User: Which surface does this nanobody cover on its target, a SnoaL-like domain-containing protein from Actinomycetes?

Target, possibly a single domain of the protein: MARLERVEAELALQRLAHNYCVAADGRDLPLWRSVWASEAVWETSADPDYIFTGIDAICVAVQRQWETFPVMQHGTVNQVLDIGSGSATGRCDVIIHVQLPDGGWITGGGTYEDRYERSDSGWRIGRRRVTAAFDLGPLSEVRP

Starting nanobody: EVQLVESGGGLVQAGGSLRLSCVASGISLSNGLLAWYRQPPGNERDWVATILGSNKNYADSVKGRFTVSRDNAKNTLYLQMNSLEPEDTATYYCWDYLKHIWGQGTLVTVSS

Predicted structure:
């Protein structure tokens, strides 16, 4: 892979991670669809009830979250990529803030373990798996 | 068939205790965002408690008296209700936010 091509792939995959967060938090369904490969798998936990296969199921799943959580904010950091010529793998850490239907807030996080695919239309997530998940109570109760 | 079934309601004197159960079939509760709601006679459903992972939240009116918990092995959500007051009289429902499923409800009547 040429040096310029590698740099362009790294930047595109970083943008893809940003667009996942921006689309989820901003309730942007067209942008959300653009993040995923058509046969992608979104594993929000190891529980089969929270593993979504295919772009249509992934879109239904995020819309369910939008109906449930008044506000979400995702932040991803510590992206590390292994880029091939037509595919890539990566990992990043995520921190999320979620407003619950009762008006309360929680903070959670974990690690995204990702597989990416390149097509003529660009890079897309082929699989995102959440591991090492955790949550905390409201920040005001944790930090007196 | 997917369903949530509440039980443990009944008639209790003020100051007493009850434990409500919500048993799920056809789905797992272990990773759900789950809640208890209650509907006093002639009124709307009011939020009581929420559990997600280790996080638990309560309505001000029940804090310190009610405890929500989950037993993943039994696929069951619990509500321990202590120091019951007549104002706690309601039909109690369990709710799965992410799967959009209500239980059928269990009636709790607290007499003075």

Reply: With each chain numbered sequentially, not by an antibody scheme, the binder's CDR1 and CDR3 cover the target's loop residues D47, D49, Y50, F69 and P101 and its helix residues R64 and T68. CDR2 reaches the target's strand residue I106, and the framework meets its D102. The structures and effects on binding discussed here are all computed estimates, not measurements.

User: The parent sequence is the best design so far, beginning with this one. Is predicted binding lower or higher after L98F?

Reply: Neither; it is essentially the same. In CDR3, leucine and phenylalanine both rest against the target's Y50, T68 and F69. This largely hydrophobic patch seems to accept either, so the parent sequence keeps L98.

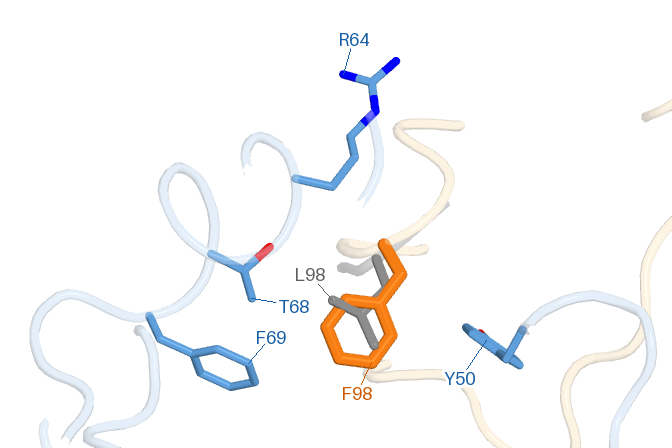
L98F beside the target's Y50, R64, T68 and F69, with the old side chain gray, the new one orange and target residues blue. Only one of the repeated predictions is pictured each time, with dashes for its possible hydrogen bonds; the description keeps to bonds found in a majority of the models.

User: Is L33V expected to enhance or reduce affinity?

Reply: It is expected to do neither. The shorter valine in CDR1 still reaches the target's F69. Elsewhere, the binder's S54 gains a backbone hydrogen bond to the target's D135, while the binder's K99 trades its salt bridge to D49 and hydrogen bond to Y50 for a hydrogen bond to the D49 backbone. These shifts may cancel, and L33 stays.

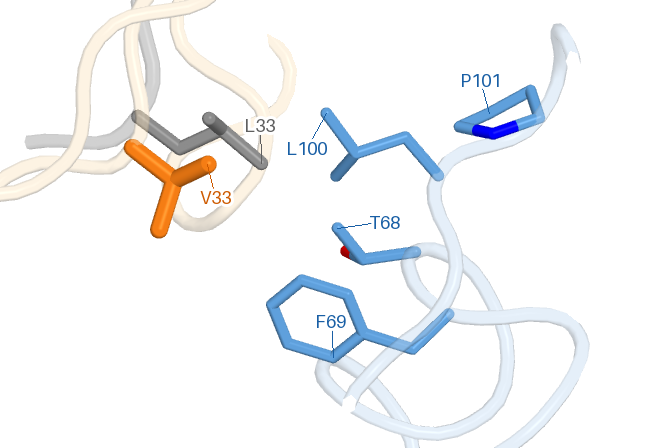
L33V with the target's T68, F69, L100 and P101.

User: Would you classify the predicted effect of N31L as enhancing, neutral or detrimental?

Reply: Strongly detrimental. N31 in CDR1 hydrogen-bonds to the target's D47 and lies against its Y50, whereas the leucine variant has no reliable binding position. Leucine is similar in size but its side chain cannot hydrogen-bond, so this acidic loop probably favors a polar neighbor. The edit is dropped.

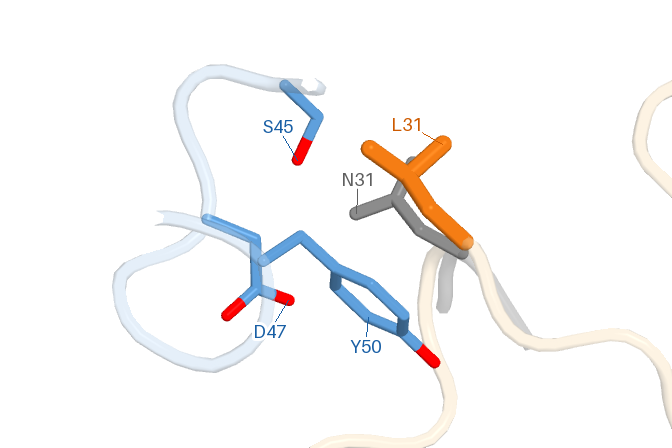
N31L near the target's S45, D47 and Y50.

User: Were the binder to carry N55D+Y97W, how would it fare against the parent sequence?

Reply: Likely far worse. In the parent sequence, N55 in CDR2 touches the target's I106, and Y97 in CDR3 lies on its T68 and P101. With both edits, the binder cannot be placed with confidence. Aspartate might be repelled by the target's nearby D135, or tryptophan might be too bulky, but the trial cannot separate these possibilities. Neither edit is kept.

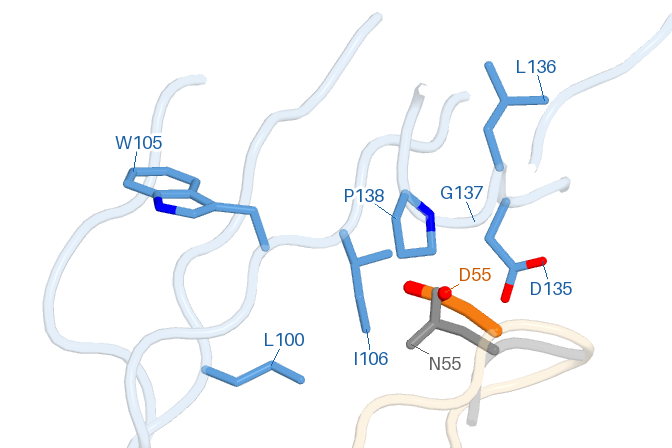
N55D among the target's L100, W105, I106, D135 and P138.

User: If you tried H100R, what would you anticipate for binding?

Reply: A large predicted improvement. The binder's H100 in CDR3 touches and hydrogen-bonds to the target's R64. Arginine still lies against R64, despite their like charges, and makes a salt bridge to E67 on the same helix. The binder's S54 also gains a backbone hydrogen bond to the target's D135. Reaching the glutamate plausibly helps in this setting, though it may not explain the whole gain. H100R enters the parent sequence.

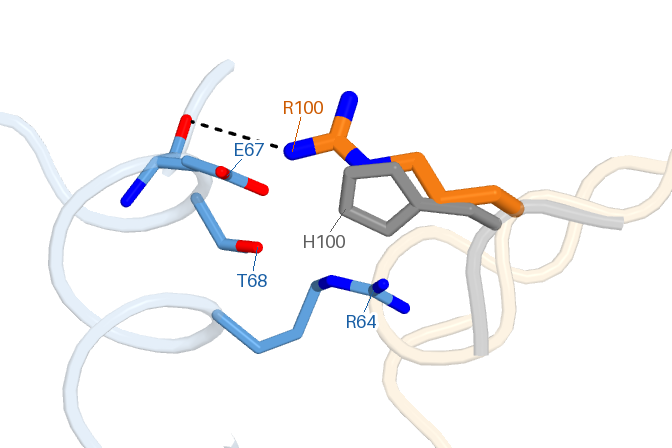
H100R beside the target's R64, E67 and T68.

User: If G53R+S54R were made, would binding suffer?

Reply: No, it is predicted to improve. In CDR2, G53 only grazes the target's D135, while S54 hydrogen-bonds to it. Afterwards, R53 forms a salt bridge with D135 and R54 has no lasting contact with the target. Positive charge should suit this acidic spot, but the gain belongs to the pair, since neither edit is tested alone. Both carry forward.

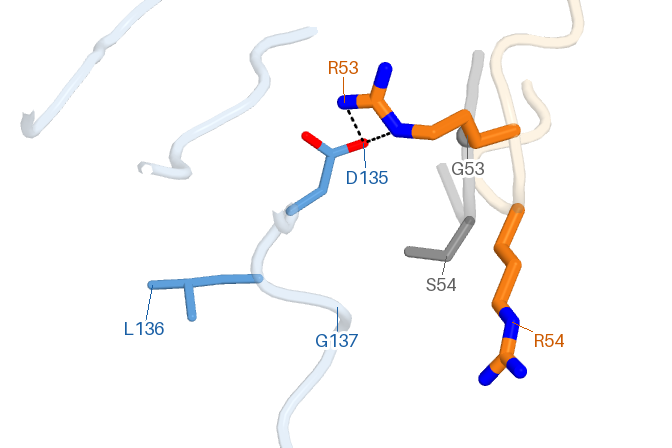
G53R+S54R near the target's D135, L136 and G137.

User: Is predicted binding lower or higher after T50K?

Reply: Much lower. The binder's T50 in CDR2 sits just at the edge of the target's D102. Lysine forms no salt bridge with that aspartate and instead lies against the target's L100, while the binder's N57 loses its contact with D102. A long, charged side chain probably fits poorly here, and T50 stays.

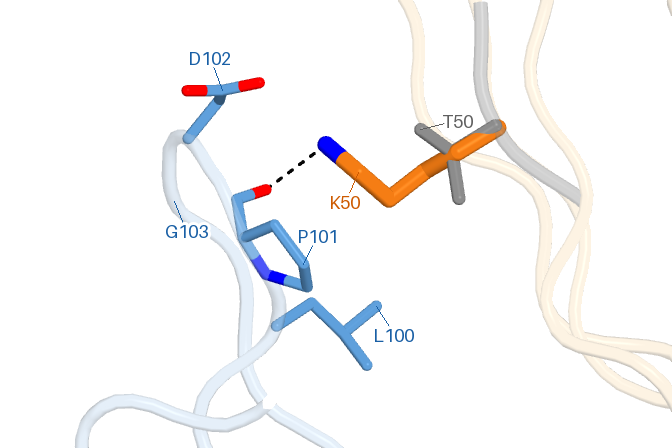
T50K by the target's L100, P101, D102 and G103.

User: On the current parent sequence, is L98F expected to enhance or reduce affinity?

Reply: Again, it is expected to do neither. Phenylalanine keeps leucine's contacts with the target's Y50, T68 and F69 and adds a backbone hydrogen bond to R64, but the binder's L33 loses touch with F69. The larger ring appears to bring no net benefit, so L98 remains.

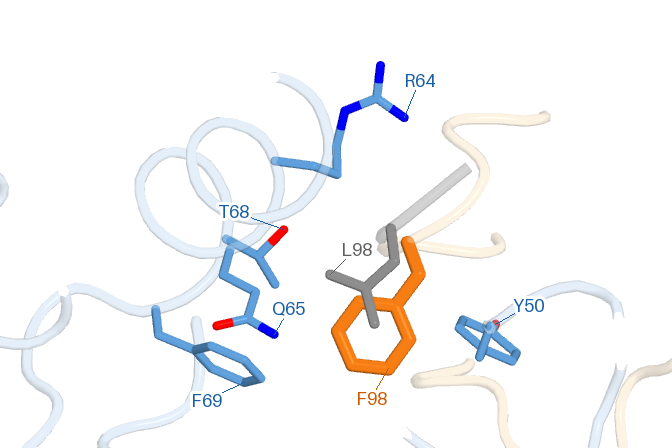
L98F with the target's Y50, R64, Q65, T68 and F69.

User: How would you classify the predicted effect of L33I+R53P on affinity?

Reply: Strongly detrimental. In the parent sequence, the binder's L33 rests on the target's F69 and P101, and its R53 pairs with D135. The variant yields no trustworthy arrangement on the target. Proline removes the charge and could distort CDR2, making it the likelier cause given that valine is tolerated at 33. Isoleucine is not tested alone, however, and both edits are dropped.

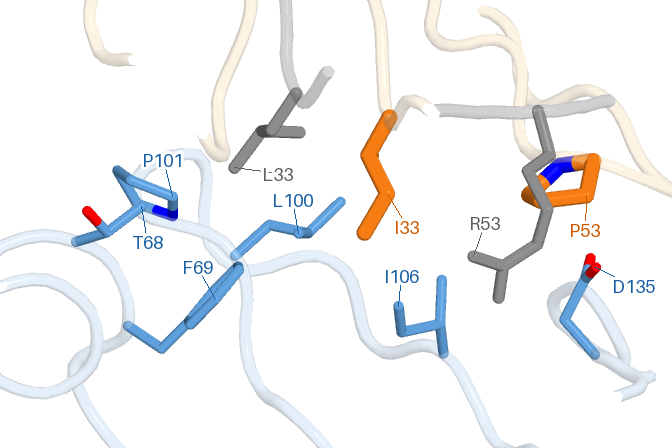
L33I+R53P with the target's T68, F69, L100, P101, I106 and D135.

User: Were the binder to carry S28E, how would it compare with the parent sequence?

Reply: Likely worse. Serine and glutamate at this CDR1 position make the same backbone hydrogen bond to the target's D49, so the contacts do not explain the decline. Repulsion from the target's D47 and D49 is a reasonable guess. S28 stays.

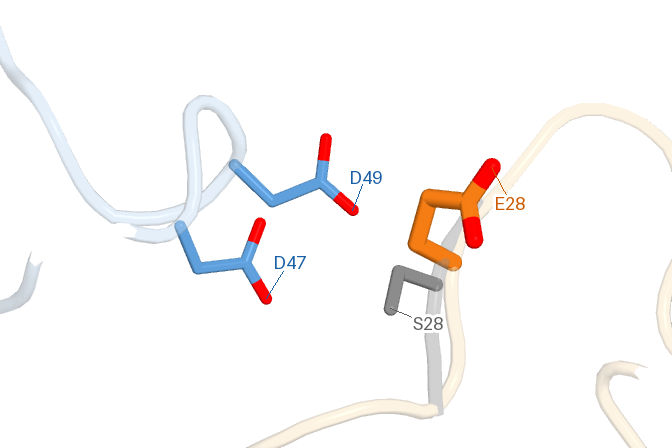
S28E near the target's D47 and D49.

User: What would you anticipate for binding with N55Y?

Reply: A predicted improvement. The binder's N55 touches only the target's I106, while tyrosine spreads across L100, D102 and I106 and hydrogen-bonds to D102. The binder's R53 also settles against the target's D135. A ring with a polar tip seems well matched to hydrophobic strand residues bordered by an aspartate. N55Y joins the parent sequence.

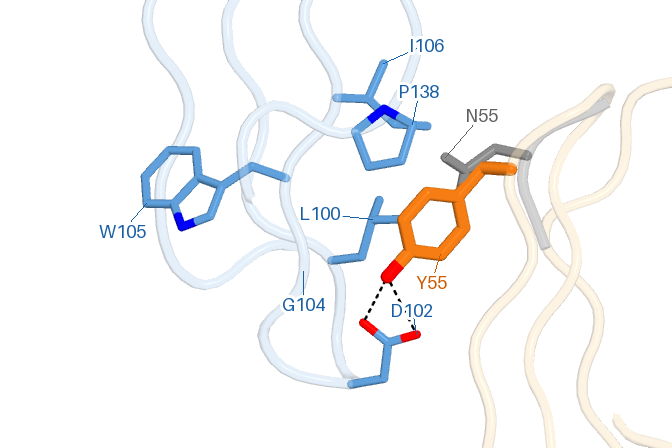
N55Y against the target's L100, D102, G104, W105, I106 and P138.

User: If Y97L were made, would binding suffer?

Reply: Yes, it is predicted to suffer. Leucine still touches the target's T68 and P101, as tyrosine does, but other packing falls away: the binder's L33 on P101, its R53 on D135 and its L98 on the target's Y50. The tyrosine may help seat the surrounding loops, and it stays.

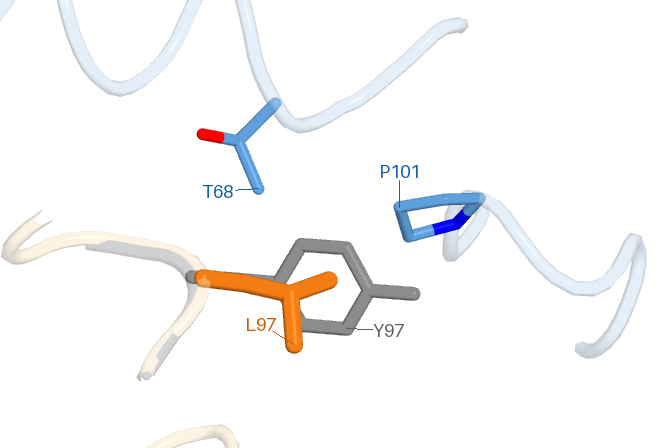
Y97L beside the target's T68 and P101.

User: Is predicted binding lower or higher after T50R?

Reply: Much lower. In this parent sequence, the binder's T50 touches and hydrogen-bonds to the target's D102, whereas arginine lies on P101. The binder's Y55 loses its contact with the target's L100 and its hydrogen bond to D102, engaging D135 and L136 instead, and R53 no longer packs against D135. As with lysine, a long cation seems to disturb its neighbors without pairing with the aspartate. T50 remains.

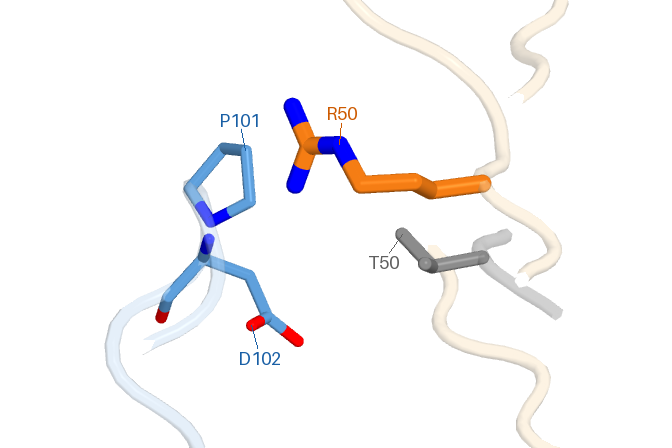
T50R near the target's P101 and D102.

User: Is the reversion R100H expected to enhance or reduce affinity?

Reply: It is expected to do neither. Histidine keeps contact with the target's R64, giving up both the salt bridge to E67 and the like-charge pairing. The binder's R53 also loses its packing on D135, and its K99 loses the hydrogen bond to the target's Y50. The contacts do not explain why arginine's earlier advantage is absent; perhaps the CDR2 edits make it less important. The parent sequence keeps R100.

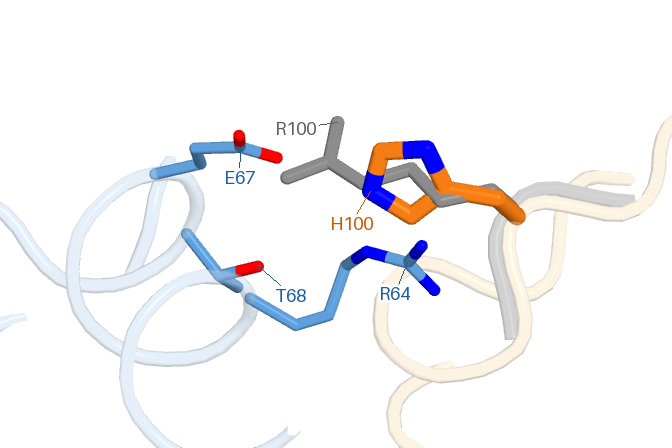
R100H with the target's R64, E67 and T68.

User: Would you classify the predicted effect of N57R+K99W as enhancing, neutral or detrimental?

Reply: Strongly detrimental. In CDR2, N57 touches and hydrogen-bonds to the target's D102; arginine keeps that contact, bonds to its backbone and adds a salt bridge. In CDR3, K99 lies along the target's D49 and Y50, with a salt bridge to the former and a hydrogen bond to the latter, while tryptophan merely touches D49. The binder's L98 also loses its packing on the target's Y50, and its R53 on D135. Losing the lysine looks the likelier cause, but neither edit is isolated and neither is kept.

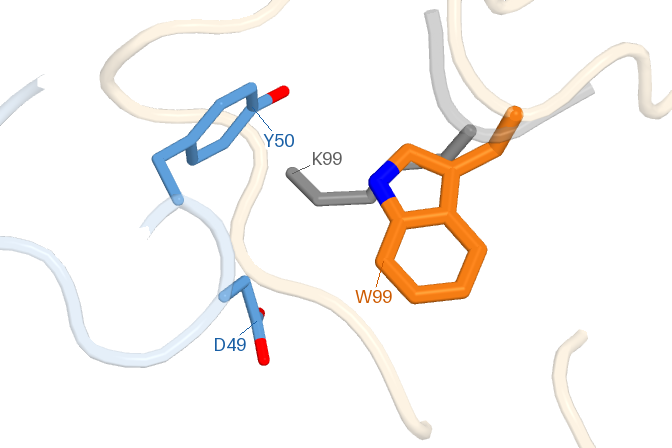
K99W beside the target's D49 and Y50.

User: Which design comes out best overall?

Reply: The one carrying G53R+S54R+N55Y+H100R. It is predicted to bind far better than the start, with a confidently modelled interface.

Best design: EVQLVESGGGLVQAGGSLRLSCVASGISLSNGLLAWYRQPPGNERDWVATILRRYKNYADSVKGRFTVSRDNAKNTLYLQMNSLEPEDTATYYCWDYLKRIWGQGTLVTVSS

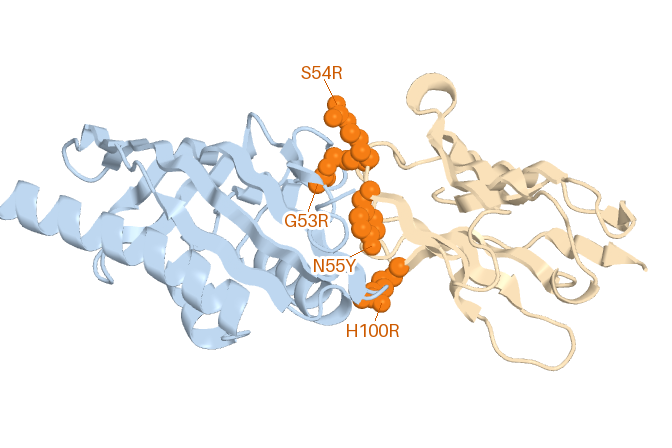
The whole final complex, with the target pale blue, the binder pale orange and side chains that differ from the start as orange spheres.

User: What does this target want from a binder?

Reply: The predictions favor a hydrophobic center ringed by polar and positive groups. Over the target's Y50, T68, F69 and P101, they favor tyrosine at binder position 97, leucine or phenylalanine at 98, and leucine or valine at 33. Tyrosine at 55 extends the packing to the target's L100 and I106 while bonding to D102.

Around that center, they favor arginines at binder positions 53 and 54, supported as a pair, with R53 meeting the target's D135. The binder's K99 pairs with the target's D49 and looks worth keeping. Arginine at binder position 100 reaches the target's E67, although histidine does about as well once CDR2 is edited. Compact polar residues appear to suit positions 28, 31 and 50.

The predictions disfavor glutamate at 28, leucine at 31 or 97, and the combinations N55D+Y97W, L33I+R53P and N57R+K99W. They also disfavor lysine or arginine at binder position 50: even on this acidic surface, positive charge seems to help only where the side chain has room and can reach a partner.